# Fitting a minibinder to a HicA family toxin

This site poses a problem of mixed chemistry: exposed hydrophobic side chains lie among charged and polar ones, so a binder must cover the former without stranding the latter away from water. The target is a type II toxin-antitoxin system HicA family toxin from Calditrichota. All structures and effects on binding described here are computed, not measured.

Target sequence: MPESAVTRIPRIEHRKVLKAFRALGYSEDLNTPDITVLRQNAFPFRRITIPNNPAISTELIRLYLLDLKIDFEVFYNFLEAEKP

Starting 94-residue minibinder: SFLELLKKAIENPEDGSKNVDEILEAVVSEKGDELFSEDLLYYADKILNSKDASKKEKKGIISFLSEILKKTKNYGGDFNEIESTAKILIKELQ

Computed backbone of the complex, before any changes:
């Protein structure tokens, strides 16, 4: 790929990412200056690590959602639920 | 994505120095500091979420991350996110 299509993917505000995952049943497990770790509230208690950047790439989010078997449309609906 | 380069480097430790060079050259070429740091986080989480990551797998990743930290100083690109992420992951994986 001559230039990565990933560099053009829209980014999601950090606050909205955390809110969407909390709605999906995740809670903050660890918070450092550089990262926030979220952990699933129920078995198997999977962890997700989100960098504490103002905006998070959708590519990272899609990778986690694929592993968690969560439809991106479902995740996206939680992002848009706060739309005024 | 950098995930295939990551997998290659971690699975082939005998070529570790060469594989790290390939990654860092690609990061410079693609301005991939942030994207590669995200791929590192994802890869590490995948290992930490697996059934039971072997001590050998964890040591291999730690060795790879340490080699990254040694070599970023040799390249003229932006590696701030990669360096920060590598330091955190070394602590998390120990």

The binder's helix 3 lies across the target's strand and helix residues, while helix 5 reaches the area around target Asp34. Each round mutates the template, meaning the best design so far. Mutated residues always belong to the binder.

## Round 1: Leu41 to Val, Asp45 to Met

Once these mutations are in the sequence, predicted affinity is lower. In the template's helix 3, Leu41 rests on target Thr49 and Pro51, while Asp45 pairs with target Arg47 and hydrogen-bonds to Thr49 and Tyr64. Valine has less reach, and methionine cannot replace those polar bonds. Either could matter, but the variant has no reliable modelled placement to inspect.

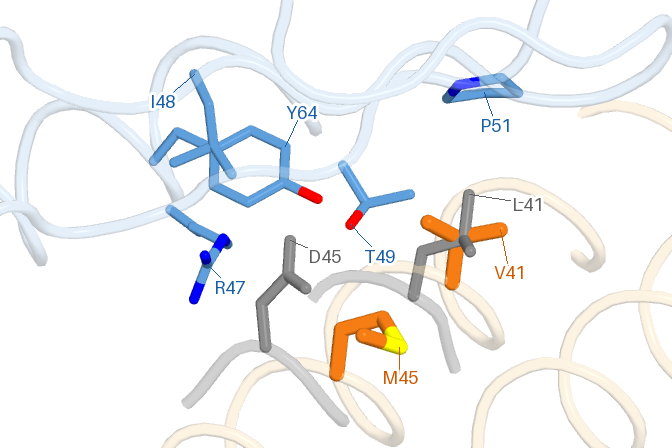
Asp45 to Met and Leu41 to Val, with old side chains gray, new ones orange, and target Arg47, Thr49, Pro51 and Tyr64 blue. Only one of the repeated predictions is pictured each time, with dashes for its possible hydrogen bonds; the text goes by what most predictions agree on, which may be fewer bonds.

## Round 2: Leu3 to Met, Leu48 to Phe

This pair is predicted to make the design bind worse. Leu3 in helix 1 touches target Leu63, and Leu48 in helix 3 lies against target Arg47. Both replacements remain hydrophobic, which suggests a problem of shape, though the variant's docking is too uncertain to confirm it.

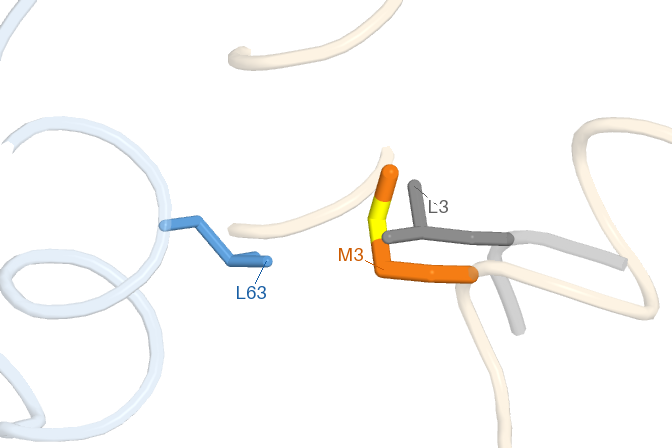
Leu3 to Met beside target Leu63.

## Round 3: Glu38 to Ile, Ser84 to Gly

Relative to the template, computed binding improves greatly. Glu38 in helix 3 hydrogen-bonds to target Ser57 and touches Leu60; isoleucine instead nestles against target Ser57, Glu59 and Leu60. It plausibly helps by covering the leucine and removing a negative charge near Glu59. In helix 5, Gly84 gives up serine's faint contact with target Asp34.

The binder also shifts: its Asn49 gains a hydrogen bond to target Thr49, while its Asp45 loses the polar bonds to target Arg47 and Tyr64. Neither mutation is tested alone, and both enter the template.

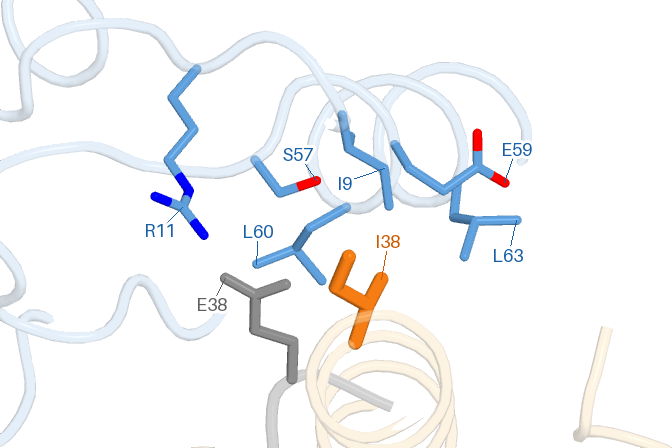
Glu38 to Ile near target Ser57, Glu59 and Leu60.

## Round 4: Val28 to Pro, Ile38 to Glu, Asp39 to Phe

Consider these three together: predicted affinity is sharply lowered. No dependable complex emerges. Glutamate returns a charge to the spot beside target Glu59, phenylalanine adds bulk where Asp39 only grazes target Leu63, and proline may distort helix 2.

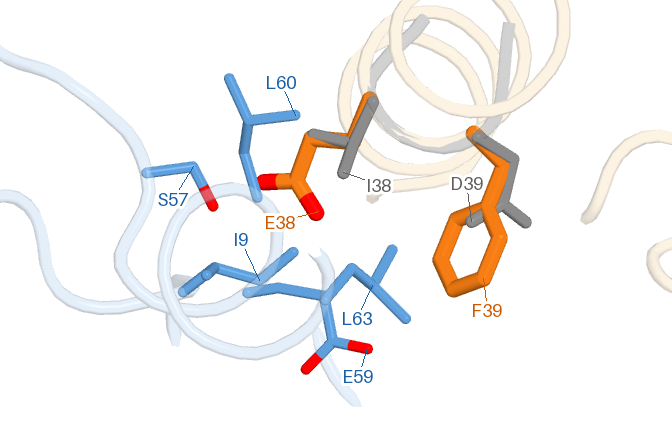
Ile38 to Glu and Asp39 to Phe, laid onto the earlier design's pose, near target Glu59, Leu60 and Leu63.

## Round 5: Ile38 to Glu, Lys46 to Arg

With both in place, affinity is expected to be far lower. Lys46 in helix 3 forms a salt bridge with target Asp67, which arginine could in principle preserve. Suspicion therefore falls on losing isoleucine's fit against target Leu60, although the new contacts cannot be established.

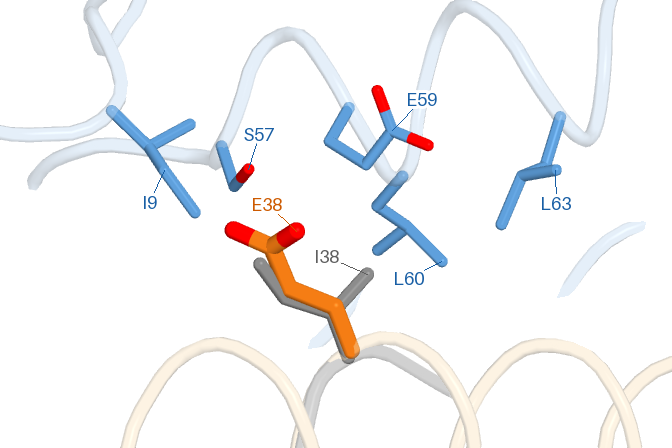
Ile38 to Glu, laid onto the earlier design's pose, with target Ser57, Glu59 and Leu60.

## Round 6: Tyr42 to Trp, Ile88 to Leu

These mutations make the design bind worse in the prediction. Tyr42 in helix 3 lies against target Leu63, Tyr64 and Asp67, hydrogen-bonding to the last. The variant docks differently: Trp42 meets target Ile35, Thr49, Ile50, Pro51 and Leu60 and hydrogen-bonds to Tyr64, while position 88 in helix 5 moves from target Asp34 to Ile9 and Glu59. A well-surrounded side chain does not guarantee a better interface overall.

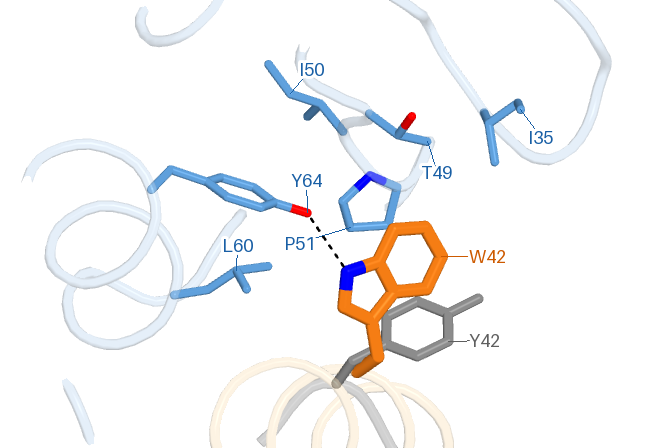
Tyr42 to Trp, with the old binder laid onto the new pose, among target Ile35, Pro51, Leu60 and Tyr64.

## Round 7: Ser29 to Lys, Ile38 to Glu

Against the template, modelled binding deteriorates severely. The variant finds no convincing placement. Ser29 in helix 2 has no lasting target contact, whereas Ile38 covers target Leu60. Restoring Glu38 has now accompanied large losses with different partners, strengthening the inference that isoleucine matters.

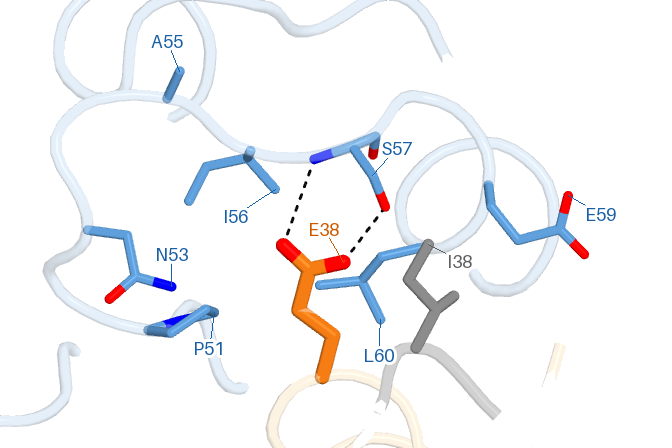
Ile38 to Glu with target Asn53, Ser57, Glu59 and Leu60.

## Round 8: Glu30 to Tyr, Asp45 to Thr

Take this pair next: computed affinity is greatly lowered. Asp45 hydrogen-bonds to both backbone and side chain of target Thr49. Threonine still touches Thr49 but bonds to target Tyr64 instead, and its branched shape may suit this helical position poorly. Position 30 in helix 2 holds no steady contact before or after, though it could affect the fold.

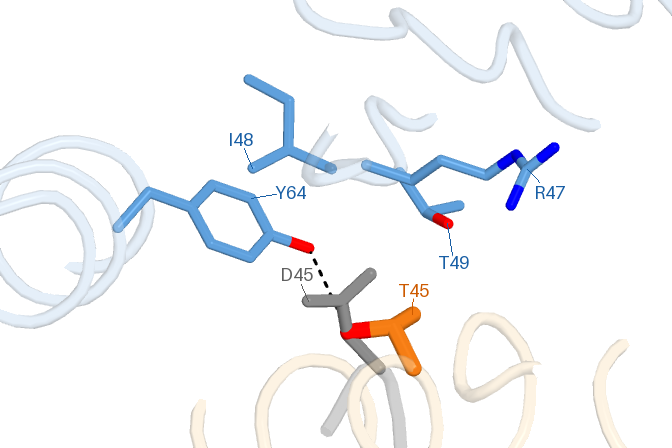
Asp45 to Thr beside target Arg47, Ile48, Thr49 and Tyr64.

## Round 9: Ser29 to Leu, Asn49 to Tyr, Ile88 to Thr

This trio is expected to make the design bind far worse. Asn49 in helix 3 leans on target Arg47 and hydrogen-bonds to Thr49, a geometry that bulky tyrosine is unlikely to reproduce. Threonine also trims the side chain facing target Asp34. Without a trustworthy complex, both explanations remain tentative.

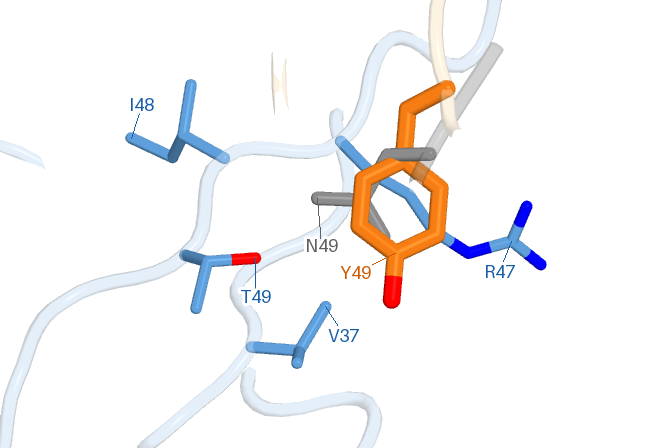
Asn49 to Tyr near target Val37, Arg47 and Thr49.

## Round 10: Glu30 to Thr, Ile88 to Asn

Relative to the template, predicted binding deteriorates steeply. The binder's placement becomes uncertain. Glu30 has no stable target partner, so Ile88, which rests on target Asp34, is the likelier source. Asparagine offers less nonpolar surface and favors helices less.

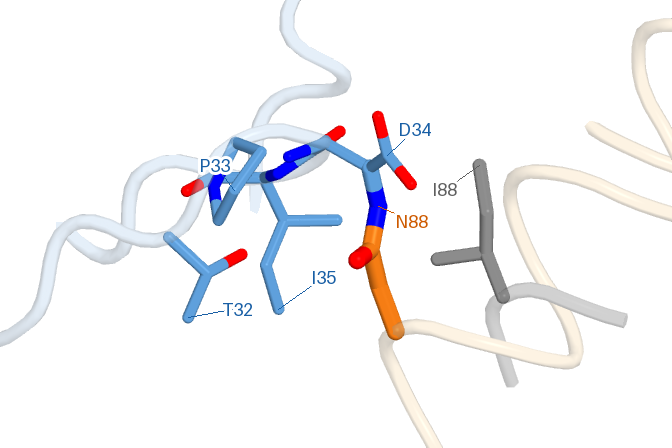
Ile88 to Asn beside target Thr32, Pro33, Asp34 and Ile35.

## Round 11: Lys31 to Gly, Lys46 to Arg, Ile88 to Val

Consider this combination: modelled affinity is much reduced. No clear docking results. Lys31, in a loop, only brushes target Ser4, but glycine could loosen that loop. Valine shortens the side chain against target Asp34, while arginine retains the charge facing target Asp67. These contacts do not readily explain so large a loss.

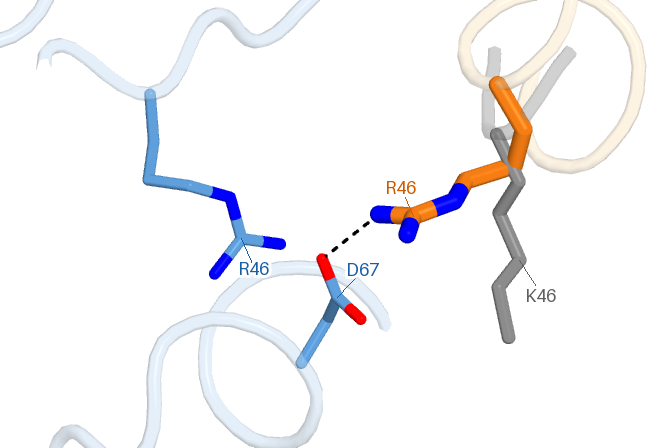
Binder Lys46 to Arg with target Arg46 and Asp67.

## Round 12: Leu41 to Gln, Asp45 to Leu, Lys46 to Arg

Once these are introduced, predicted affinity is far lower. A polar amide replaces the leucine on target Pro51, and a hydrocarbon replaces the aspartate bonded to target Thr49. Both plausibly mismatch their partners, whereas position 46 stays positive. The variant's own contacts are unresolved.

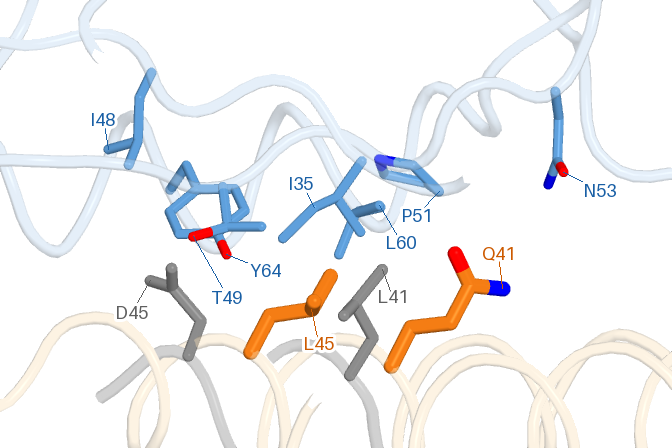
Asp45 to Leu and Leu41 to Gln near target Thr49, Pro51 and Tyr64.

## Round 13: Tyr42 to Ile, Glu92 to Lys

By computation, these mutations make the design bind much worse. Isoleucine lacks the ring that spans target Leu63 and Tyr64 and the hydroxyl that can bond to Asp67. Glu92 in helix 5 hydrogen-bonds to target Thr32 but sits near the like-charged Asp34. Lysine might ease that repulsion, yet the pair yields no credible complex.

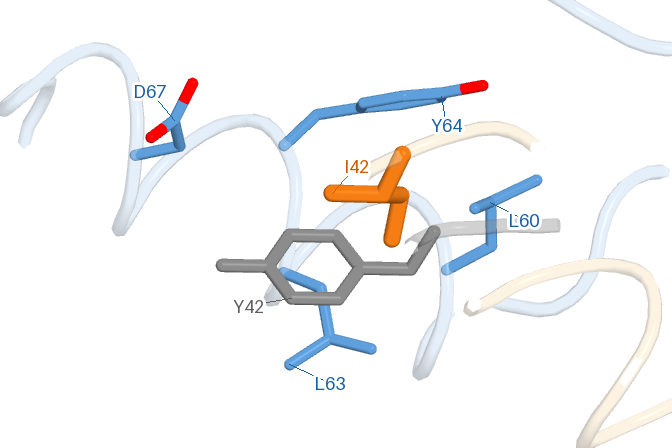
Tyr42 to Ile among target Leu60, Leu63, Tyr64 and Asp67.

## Round 14: Leu41 to Ile, Tyr42 to Trp

Compared with the template, expected binding deteriorates greatly. No settled pose appears. Isoleucine changes the branching against target Pro51, and tryptophan replaces the tyrosine bonded to target Asp67. Together with round 6, this suggests that an aromatic ring alone is not enough at position 42.

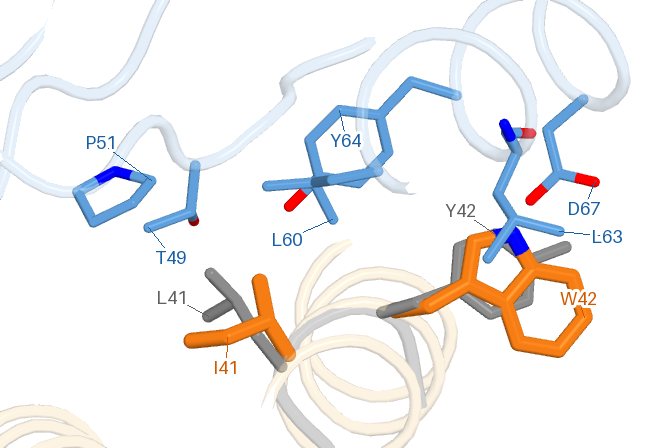
Tyr42 to Trp and Leu41 to Ile, laid onto the earlier design's pose, with target Pro51, Tyr64 and Asp67.

## Round 15: Asp45 to Ser, Lys46 to Arg, Gly84 to Lys

Take these three together: predicted affinity is raised. Ser45 gives up aspartate's hydrogen bonds and only skims target Thr49 and Tyr64. Arg46 keeps the salt bridge to target Asp67, and Lys84 just reaches target Asn53. Elsewhere, binder Leu93 gains contact with target Ile35, while binder Lys91 loses a salt bridge to target Asp34.

Asp45's bonds are thus dispensable here; perhaps small, polar serine fits where methionine, threonine and leucine do not. Replacing glycine may also steady helix 5. All three mutations join the template, including Arg46, previously seen only in losing combinations.

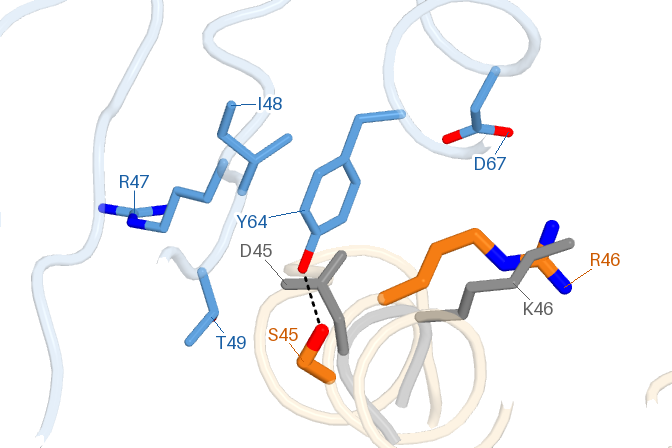
Asp45 to Ser and Lys46 to Arg near target Thr49, Tyr64 and Asp67.

## Round 16: Lys7 to Glu, Thr85 to Asn

With this pair in the sequence, computed affinity is far lower. The variant cannot be placed with confidence. Neither Lys7 in helix 1 nor Thr85 in helix 5 consistently touches the target, so contacts do not explain the result.

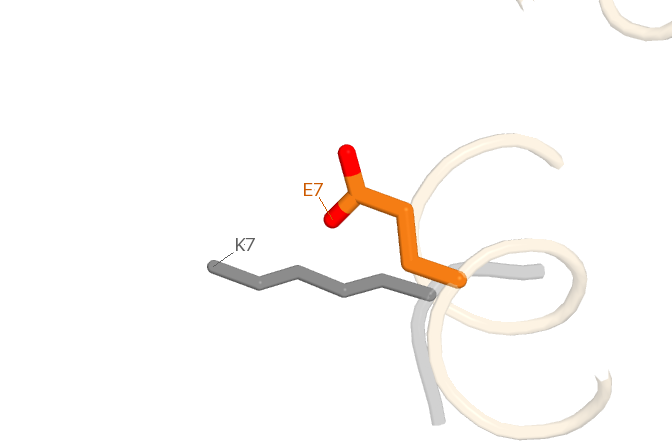
Lys7 to Glu, with no target residue close enough to draw.

## Round 17: Leu35 to Ala, Glu92 to Tyr

These mutations are predicted to make the design bind better. Glu92 touches target Thr32 and Ile35 but holds a negative charge near Asp34. Tyrosine lies along target Thr32, Pro33, Asp34 and Ile35 and hydrogen-bonds to Asp34, plausibly turning repulsion into attraction. Ala35 in helix 3 gives up leucine's contact with target Val6, and binder Lys84 gains a hydrogen bond to target Asn53. Both mutations are kept, with their separate contributions unknown.

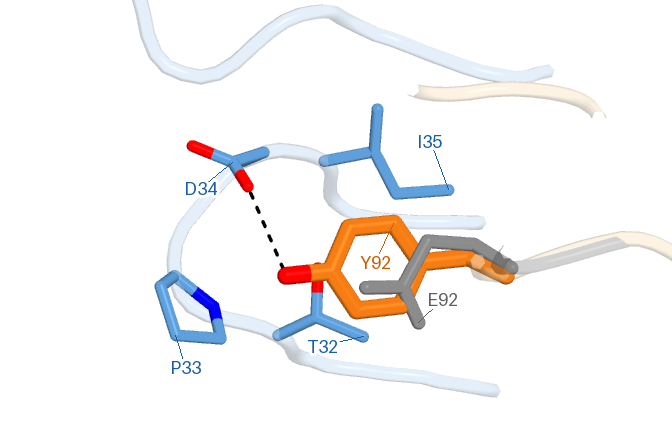
Glu92 to Tyr beside target Thr32, Pro33, Asp34 and Ile35.

## What this target wants from a binder

The round 17 design is the best overall, with a confidently modelled interface and far better predicted binding than the start. It carries Ala35, Ile38, Ser45, Arg46, Lys84 and Tyr92.

Final sequence: SFLELLKKAIENPEDGSKNVDEILEAVVSEKGDEAFSIDLLYYASRILNSKDASKKEKKGIISFLSEILKKTKNYGGDFNEIEKTAKILIKYLQ

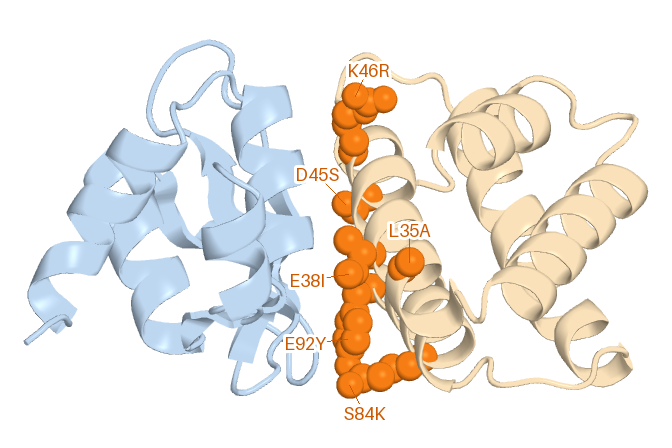
The whole final complex, with the target pale blue, the binder pale orange, and side chains that differ from the start as orange spheres.

Because mutations came in groups, preferences at single positions are inferences. On helix 3, the predictions favor hydrophobic Ile38 and Leu41 over target Leu60 and Pro51, with Tyr42 offering both a ring and a hydrogen bond to target Asp67. Polar partners surround this patch: binder Glu34 for target Arg11, a positive residue at 46 for target Asp67, and binder Asn49 for target Thr49. Position 45 does best with serine, and also accepts aspartate.

On helix 5, they favor Ile88 against target Asp34, Lys84 reaching target Asn53, and an uncharged aromatic hydrogen-bond donor at 92. They disfavor acidic side chains facing target Glu59 or Asp34, hydrophobic or beta-branched residues at 45, and the replacements tried for Leu41, Tyr42, Asn49 and Ile88, even those that look conservative.